Biochemist: The target is a bacterial KTSC domain-containing protein: MNMIKVESSNLESVGYEDSQNELYVEFKHGGTYKYLNVDKGIYDNLLIAESKGKFFDQNIKKAGYKYTKI
The starting antibody Fv is: VH: EVQLQQSGPELVKPGASVKISCKASGYTYTNYPSHWVKQSHGKSLEWVGYTRSITGGTGYNQKFKSKATLTLDNSSRTAYMELRSLTSEDSAVYYCVREILTEPNWYFAYWGQGTTLTVSS VL: DIKMTQSPSSMYASLGERVTITCKASQGIDEFLSWFQQKPGKSPKTLIYRASNLADGVPSRFSGSGSGQDYSLTISSLEYEDMGIYYCLQDYGNPYTFGAGTKLELK

A model of the two together, with the target as the first chain:
């Protein structure tokens, strides 16, 4: 699993682990978080979103995925 | 304060379908994930599945995928579970559950009062 | 499916006693473990989430601990209102799965 740098005011990089359906998000002003049971389609849509920060807030942070700070 | 009101008890015949509702009031957020839990007499609790109002996504315990259909009406803040092709094994109390996000994570915060389903032959 | 083995299935305890109930998962669940209390005729009530976090409004005599596969719920000093059935739940993997319950009765 590789982290991909993204253009965002809040996000530094994102990654996805296909074997476990895990989304990784690194913040510019904080740590890295792992989100559990995230469908690959959500990750793919995050990568193509016009505002990756807004997409993350609406579709991941507020969507009820369990998470752990790494 | 959040309250979940489930539809009343159901007595139905085998082969029928039933649709149980769960209406939320007192929300500051309208889009919490909704879960359903089955409690059979003499058995532990079983997770049926969820709906995520923001993404429209659903997830099912595979055991219930052919039995249950979960939907959510955001405008009325009401979650629904339809159970089809009912048998006596479907007789149980069904709970709706809403998660909230607090530090450090989402958890089952609000439980409905339960809906008793009796399937009589 | 992740199996949750809860122990004991039932127990008796005296008022003021320290009570410990355990859950063992069939694999590591990274502390994604909740505890619930259910009284007769009532819906379950969440006590603990994410292994050790006290849910809002729950008395501080309740605590949770554990990691990996092994988790515990402790009541530091049993009160009369604590009688009921206690369940654990893992929400690490789909399907989410519950333990079979522990019935706590007054001695």
């Amino acid at each position: 699993m590789n982290m991909i740098k993204v253009e965002s005011s809040n996000l530094e990089s994102v990654g996805y682990e296909d074997s476990q359906n895990e989304l990784y998000v690194e913040f510019k002003h904080g740590g890295t978080y792992k989100y559990l049971n995230v469908d690959k389609g959500i990750y793919d849509n995050l990568l193509i979103a016009e505002s990756k920060g807004k997409f993350f807030d609406q579709n991941i942070k507020k969507a009820g995925y369990k998470y752990t700070k790494i | 304060e959040v309250q979940l009101q489930q539809s009343g008890p159901e007595l139905v015949k085998p082969g029928a379908s039933v649709k149980i509702s769960c209406k939320a009031s007192g929300y500051t957020y309208t889009n919490y994930p909704s879960h359903w839990v089955k409690q059979s007499h003499g058995k532990s609790l079983e997770w049926v599945g969820y709906t995520r109002s923001i993404t429209g996504g659903t997830g099912y315990n595979q055991k219930f995928k052919s039995k249950a259909t979960l939907t959510l009406d955001n405008s009325s803040r009401t979650a629904y579970m339809e159970l089809r092709s009912l048998t006596s094994e479907d007789s149980a109390v069904y709970y709706c559950v809403r998660e909230i996000l607090t530090e450090p994570n989402w958890y089952f915060a609000y439980w409905g009062q339960g809906t008793t389903l009796t399937v009589s032959s | 499916d992740i199996k949750m083995t809860q122990s004991p299935s039932s127990m008796y305890a005296s008022l003021g006693e320290r009570v410990t109930i355990t859950c063992k998962a069939s694999q590591g669940i990274d502390e994604f473990l909740s505890w619930f209390q259910q009284k007769p005729g009532k819906s379950p009530k969440t006590l603990i989430y994410r292994a050790s976090n006290l849910a809002d409004g729950v008395p501080s005599r309740f605590s949770g601990s554990g990691s990996g596969q092994d988790y515990s719920l402790t009541i530091s000093s049993l009160e009369y209102e604590d009688m009921g059935i206690y369940y654990c739940l893992q929400d690490y993997g789909n399907p989410y799965t519950f333990g079979a319950g522990t019935k706590l009765e007054l001695k």
Where do they meet?

Structural biologist: Mainly along the target's loop from Lys62 to Lys66, the following strand residues Tyr67 and Thr68, and Leu36 and Asn37. Heavy-chain Glu99 and light-chain Asp91 form salt bridges to target Lys66, and heavy-chain Trp106 lies against it. Numbering is sequential along each chain. The structures, and whether a mutation helps, hurts or leaves binding unchanged, are computed rather than measured.

Biochemist: What does heavy-chain Asn31 to Lys do?

Structural biologist: It is predicted to leave stability about the same, so the parent sequence stays. This CDR-H1 asparagine only grazes target Lys62, and lysine finds no lasting partner.

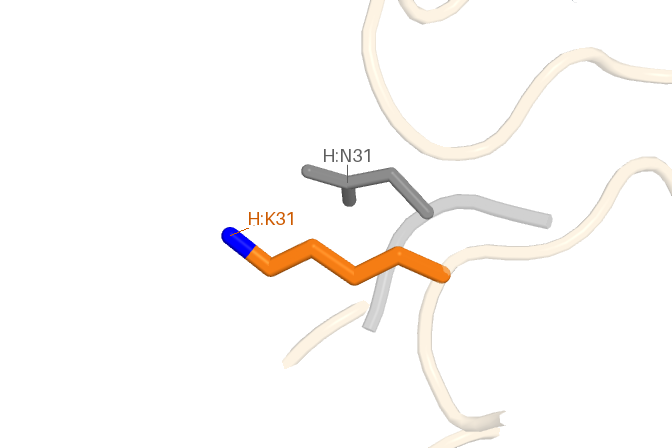
Heavy-chain Asn31 to Lys, with the old side chain gray and the new one orange; target residues, blue in these close-ups, are too distant to appear. In every panel, a dashed line is a polar contact in that particular model; the text counts only contacts that most of the models share.

Biochemist: And heavy-chain Glu103 to Pro, in CDR-H3?

Structural biologist: That is predicted to stabilize the complex, and the variant becomes the parent sequence. Glutamate hardly reaches target Tyr67, whereas proline rests against it, joined by heavy-chain Trp106. Proline's nonpolar ring probably suits the aromatic surface and may stiffen the loop. Heavy-chain Leu101 and Pro104 lose their contacts with that tyrosine, while light-chain Tyr92 gains a hydrogen bond to target Glu22.

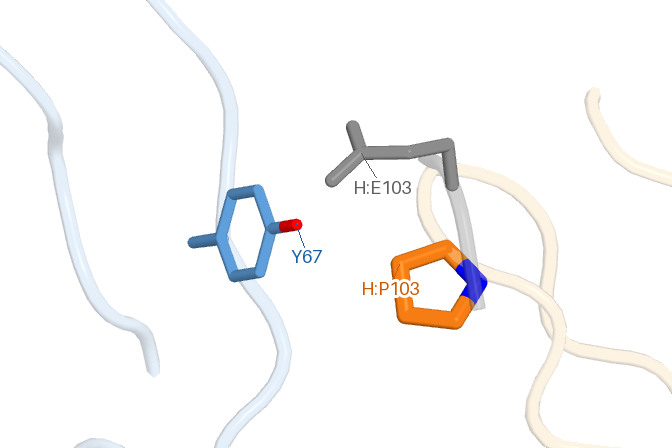
Heavy-chain Glu103 to Pro, beside target Tyr67.

Biochemist: How about light-chain Tyr92 to Gln?

Structural biologist: The prediction is that it destabilizes the complex, so tyrosine stays. This CDR-L3 residue hydrogen-bonds to target Glu22 and Lys34, lies against Lys34 and Leu36, and bonds to Asn37 through its backbone. Glutamine merely brushes Leu36 and Asn37. Though polar, it apparently cannot replace a broad ring tipped with a hydroxyl.

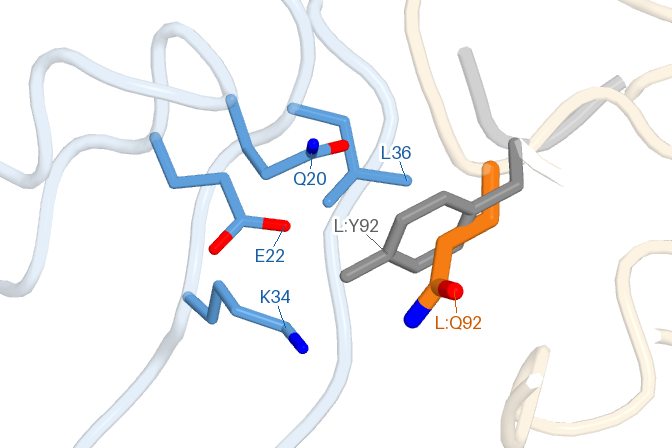
Light-chain Tyr92 to Gln, with target Gln20, Glu22, Lys34 and Leu36.

Biochemist: What about light-chain Asp91 to Glu together with Tyr92 to Phe?

Structural biologist: The pair is predicted to destabilize the complex greatly and is dropped. No reliable binding arrangement emerges, so the new contacts are unknown. Phenylalanine lacks the hydroxyl for target Glu22 and Lys34, and glutamate lengthens the acid serving Lys66, but this variant cannot separate their effects.

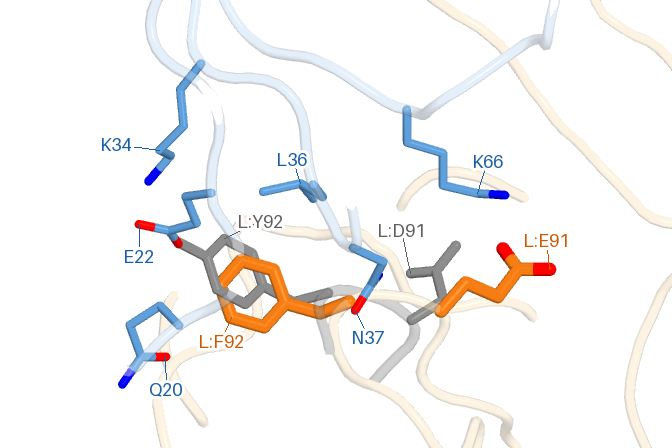
Light-chain Asp91 to Glu and Tyr92 to Phe, with target Gln20, Glu22, Lys34, Leu36, Asn37 and Lys66.

Biochemist: And light-chain Asn94 to Leu, in the same loop?

Structural biologist: This mutation is predicted to stabilize the complex and joins the parent sequence. The backbone hydrogen bond to target Asn37 persists, and leucine also nestles against that residue. The added contact may help here, although others disappear, including the hydrogen bond from light-chain Tyr96 to target Lys66.

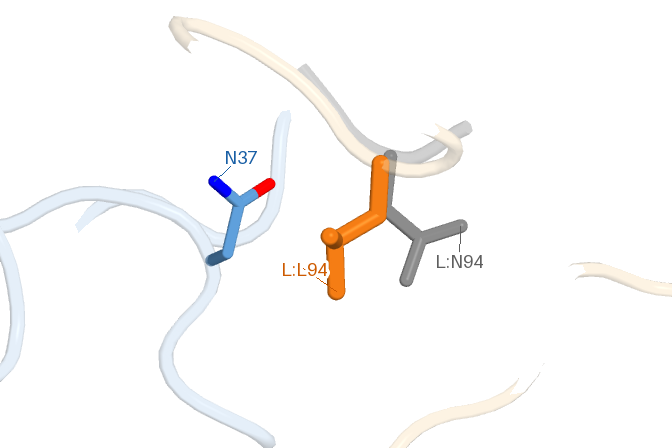
Light-chain Asn94 to Leu, beside target Asn37.

Biochemist: What does heavy-chain Asn31 to Lys do in this background?

Structural biologist: Here it is predicted to destabilize the complex, and it is not kept. Asparagine skims target Lys62 and Ala63, and lysine skims only Lys62. Such faint contacts do not explain the result.

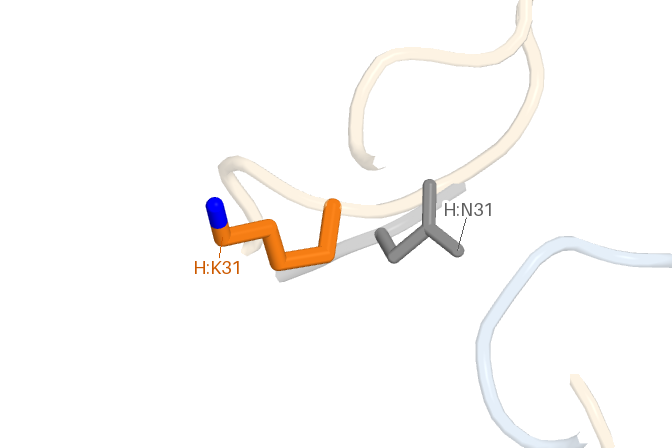
Heavy-chain Asn31 to Lys, with the old binder laid onto the new pose and no target residue near enough to draw.

Biochemist: What happens with light-chain Tyr92 to Thr?

Structural biologist: It is predicted to destabilize the complex strongly, so the parent sequence stands. Tyrosine's hydrogen bonds and close fit against target Leu36 give way to glancing contacts with Gln20, Glu22, Lys34 and Leu36. Threonine has a hydroxyl, but probably too short a side chain to deliver it.

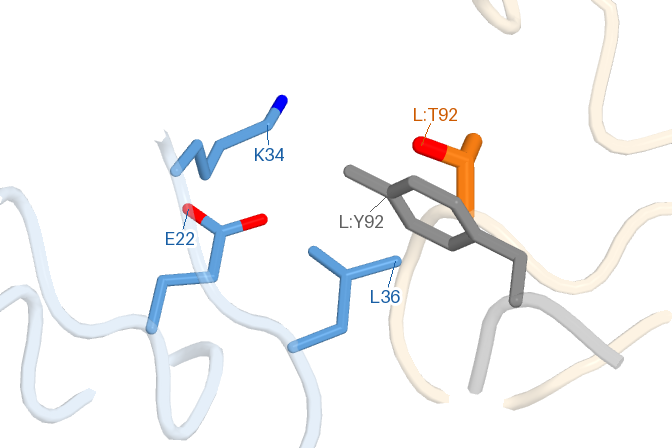
Light-chain Tyr92 to Thr, with target Glu22, Lys34 and Leu36.

Biochemist: And heavy-chain Pro33 to Leu with Ile54 to Val?

Structural biologist: Together they are predicted to stabilize the complex, and both enter the parent sequence. Position 33, in CDR-H1, makes no persistent target contact either way, and valine in CDR-H2 loses isoleucine's faint touch on target Lys62. Heavy-chain Trp106 gains a hydrogen bond to the backbone of target Gly64, while heavy-chain Thr55 leaves target Ala63. The benefit may be indirect, through loop shape, and neither mutation can be credited alone.

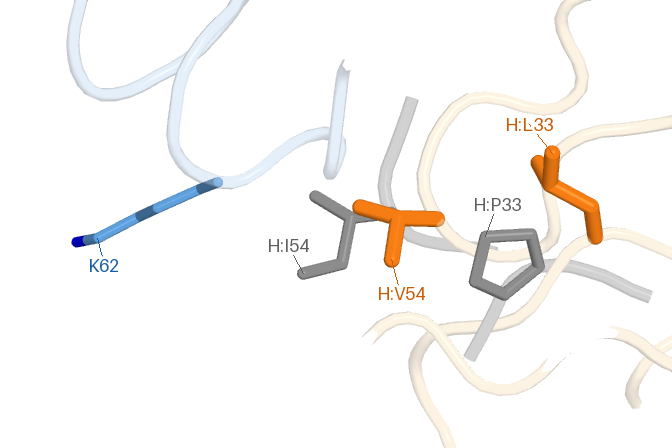
Heavy-chain Pro33 to Leu and Ile54 to Val, with target Lys62.

Biochemist: How about heavy-chain Phe108 to Gln with light-chain Asp91 to Pro?

Structural biologist: That variant is predicted to destabilize the complex and is set aside. Proline trades the salt bridge to target Lys66 for a backbone hydrogen bond, and glutamine loses phenylalanine's marginal contact with the same lysine. Heavy-chain Trp106 also lets go of target Gly64 and Lys66, and heavy-chain Pro103 leaves target Tyr67. Losing the charge pair is a plausible cause, though either mutation could disturb these loops.

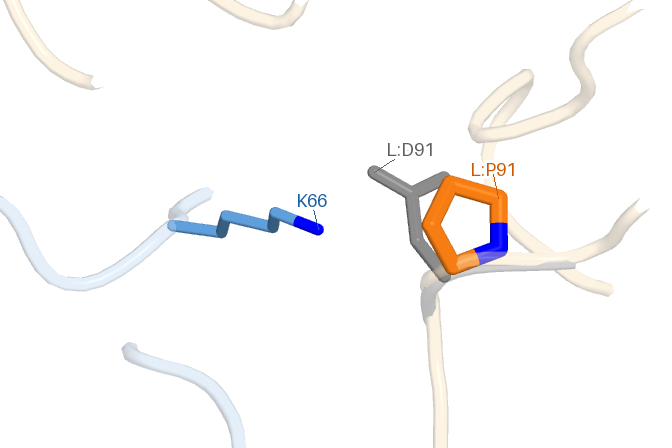
Light-chain Asp91 to Pro, beside target Lys66.

Biochemist: And heavy-chain Asn31 to Lys on the current parent sequence?

Structural biologist: Predicted stability is essentially unchanged, and asparagine stays. It now hydrogen-bonds to the backbone of target Lys62, whereas lysine leans against that residue. Heavy-chain Arg52 and Val54 gain contact with target Ala63, while heavy-chain Trp106 loses its bond to target Gly64. The exchanges may roughly cancel.

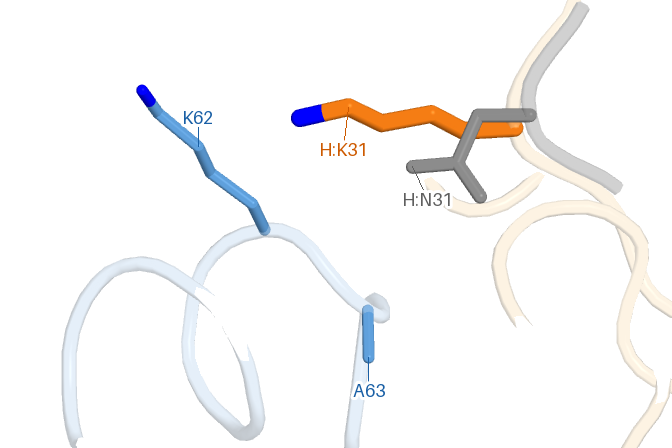
Heavy-chain Asn31 to Lys, with target Lys62 and Ala63.

Biochemist: What if light-chain Leu94 goes back to Asn?

Structural biologist: The reversal is predicted to be about neutral, and leucine is retained. Asparagine gives up the backbone bond and snug contact with target Asn37, while heavy-chain Trp106 picks up target Tyr65. Leucine's earlier advantage therefore seems to depend on the surrounding sequence.

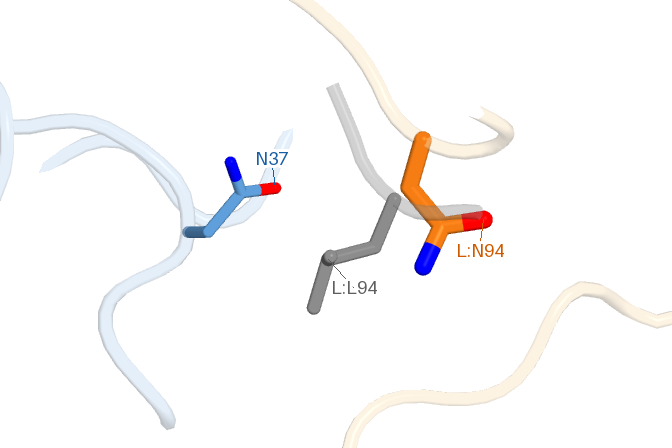
Light-chain Leu94 to Asn, beside target Asn37.

Biochemist: What about heavy-chain Leu33 to Tyr with Pro103 to Glu?

Structural biologist: These are predicted to destabilize the complex, so neither is adopted. Tyrosine reaches the backbone of target Gly64 with a hydrogen bond that leucine lacks, but heavy-chain Trp106 loses its own bond there. Glutamate again scarcely meets target Tyr67. That fits the earlier preference for proline, although position 33 may contribute too.

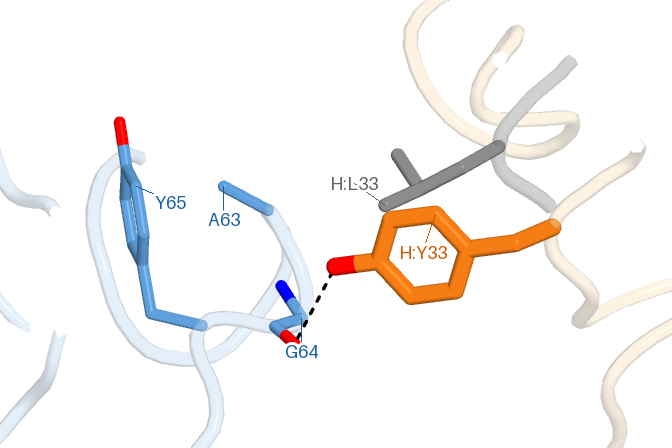
Heavy-chain Leu33 to Tyr, with target Ala63, Gly64 and Tyr65.

Biochemist: And light-chain Asp91 to Glu by itself?

Structural biologist: It is predicted neither to stabilize nor to destabilize the complex appreciably, so aspartate remains. Glutamate preserves the salt bridge to target Lys66 and adds a backbone hydrogen bond to it. Either acid seems acceptable. That casts suspicion on light-chain Phe92 in the earlier pair, though the parent sequence differs.

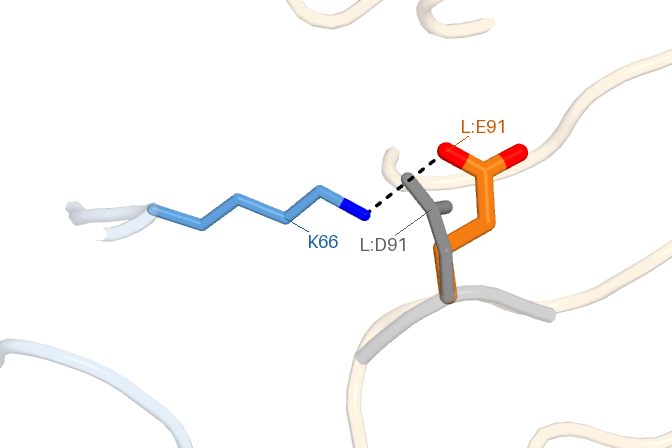
Light-chain Asp91 to Glu, beside target Lys66.

Biochemist: How does light-chain Phe32 to Leu with Tyr92 to Trp fare?

Structural biologist: The combination is predicted to destabilize the complex and is not carried forward. The antibody shifts on the target. Phenylalanine, in CDR-L1, covers target Leu36 and Lys66, but leucine meets Tyr67 instead. Tryptophan abandons tyrosine's partners, lying against target Tyr33 and Lys69 and making backbone hydrogen bonds with Thr68 and Lys69. Light-chain Asp30 also loses its salt bridge to target Lys34. The new contacts apparently fail to repay the old, and either mutation could drive the shift.

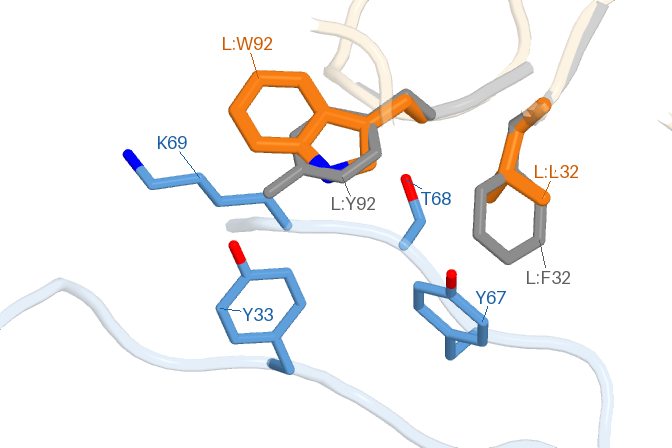
Light-chain Phe32 to Leu and Tyr92 to Trp, with the old binder laid onto the new pose and target Tyr33, Tyr67, Thr68 and Lys69 drawn.

Biochemist: And heavy-chain Asn31 to Thr with Glu99 to Pro?

Structural biologist: They are predicted to destabilize the complex severely, and the parent sequence stands. No trustworthy placement of the antibody results. Asparagine's bond to the backbone of target Lys62 is at stake, and proline cannot reproduce glutamate's salt bridge to Lys66. Losing that acid and constraining CDR-H3 seems the likelier cause, but neither mutation is isolated.

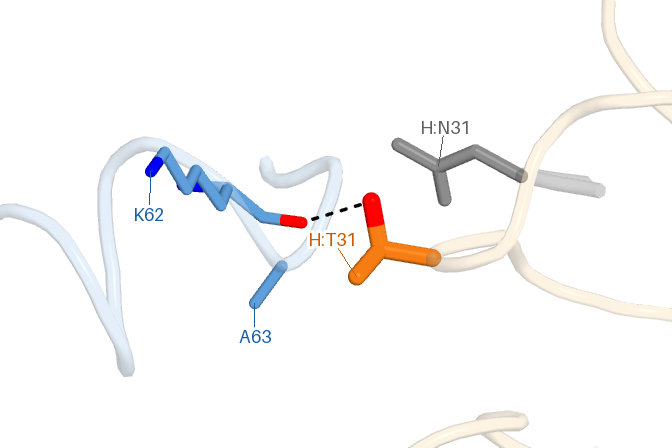
Heavy-chain Asn31 to Thr, with target Lys62 and Ala63.

Biochemist: Which design is best overall?

Structural biologist: The one with heavy-chain Pro33 to Leu, Ile54 to Val and Glu103 to Pro, plus light-chain Asn94 to Leu. Its complex is confidently modelled and predicted to be far more stable than the starting one.
Its sequence is: VH: EVQLQQSGPELVKPGASVKISCKASGYTYTNYLSHWVKQSHGKSLEWVGYTRSVTGGTGYNQKFKSKATLTLDNSSRTAYMELRSLTSEDSAVYYCVREILTPPNWYFAYWGQGTTLTVSS VL: DIKMTQSPSSMYASLGERVTITCKASQGIDEFLSWFQQKPGKSPKTLIYRASNLADGVPSRFSGSGSGQDYSLTISSLEYEDMGIYYCLQDYGLPYTFGAGTKLELK

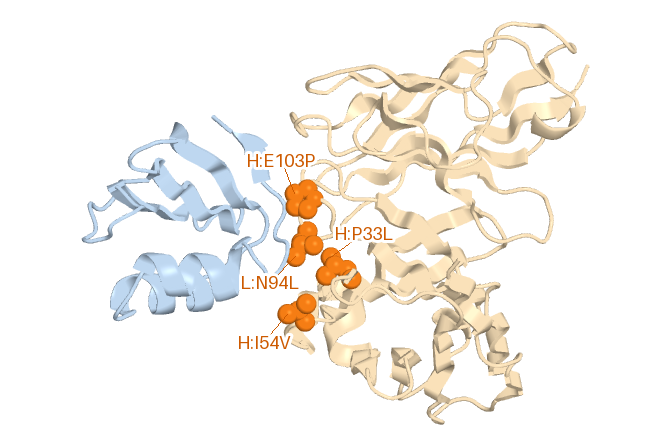
The whole final complex, with the target pale blue, the antibody pale orange and side chains that differ from the start as orange spheres.

Biochemist: So what does this target want from a binder?

Structural biologist: The predictions favor acids around target Lys66, from heavy-chain Glu99 and either Asp or Glu at light-chain 91, with the rings of heavy-chain Trp106 and light-chain Phe32 alongside. They favor tyrosine at light-chain 92, covering target Leu36 while bonding to Glu22 and Lys34, and proline over glutamate at heavy-chain 103, against target Tyr67. Heavy-chain Asn31, Arg52 and Trp106 supply hydrogen bonds to the backbone of the target's loop from Lys62 to Gly64. Heavy-chain Leu33 and Val54 are favored as a pair, and light-chain Leu94 only in some backgrounds.

Lysine at heavy-chain 31 brings no predicted gain. The changes to avoid are replacing light-chain Tyr92 and putting proline in place of either acid, although the evidence on those prolines comes only from paired mutations.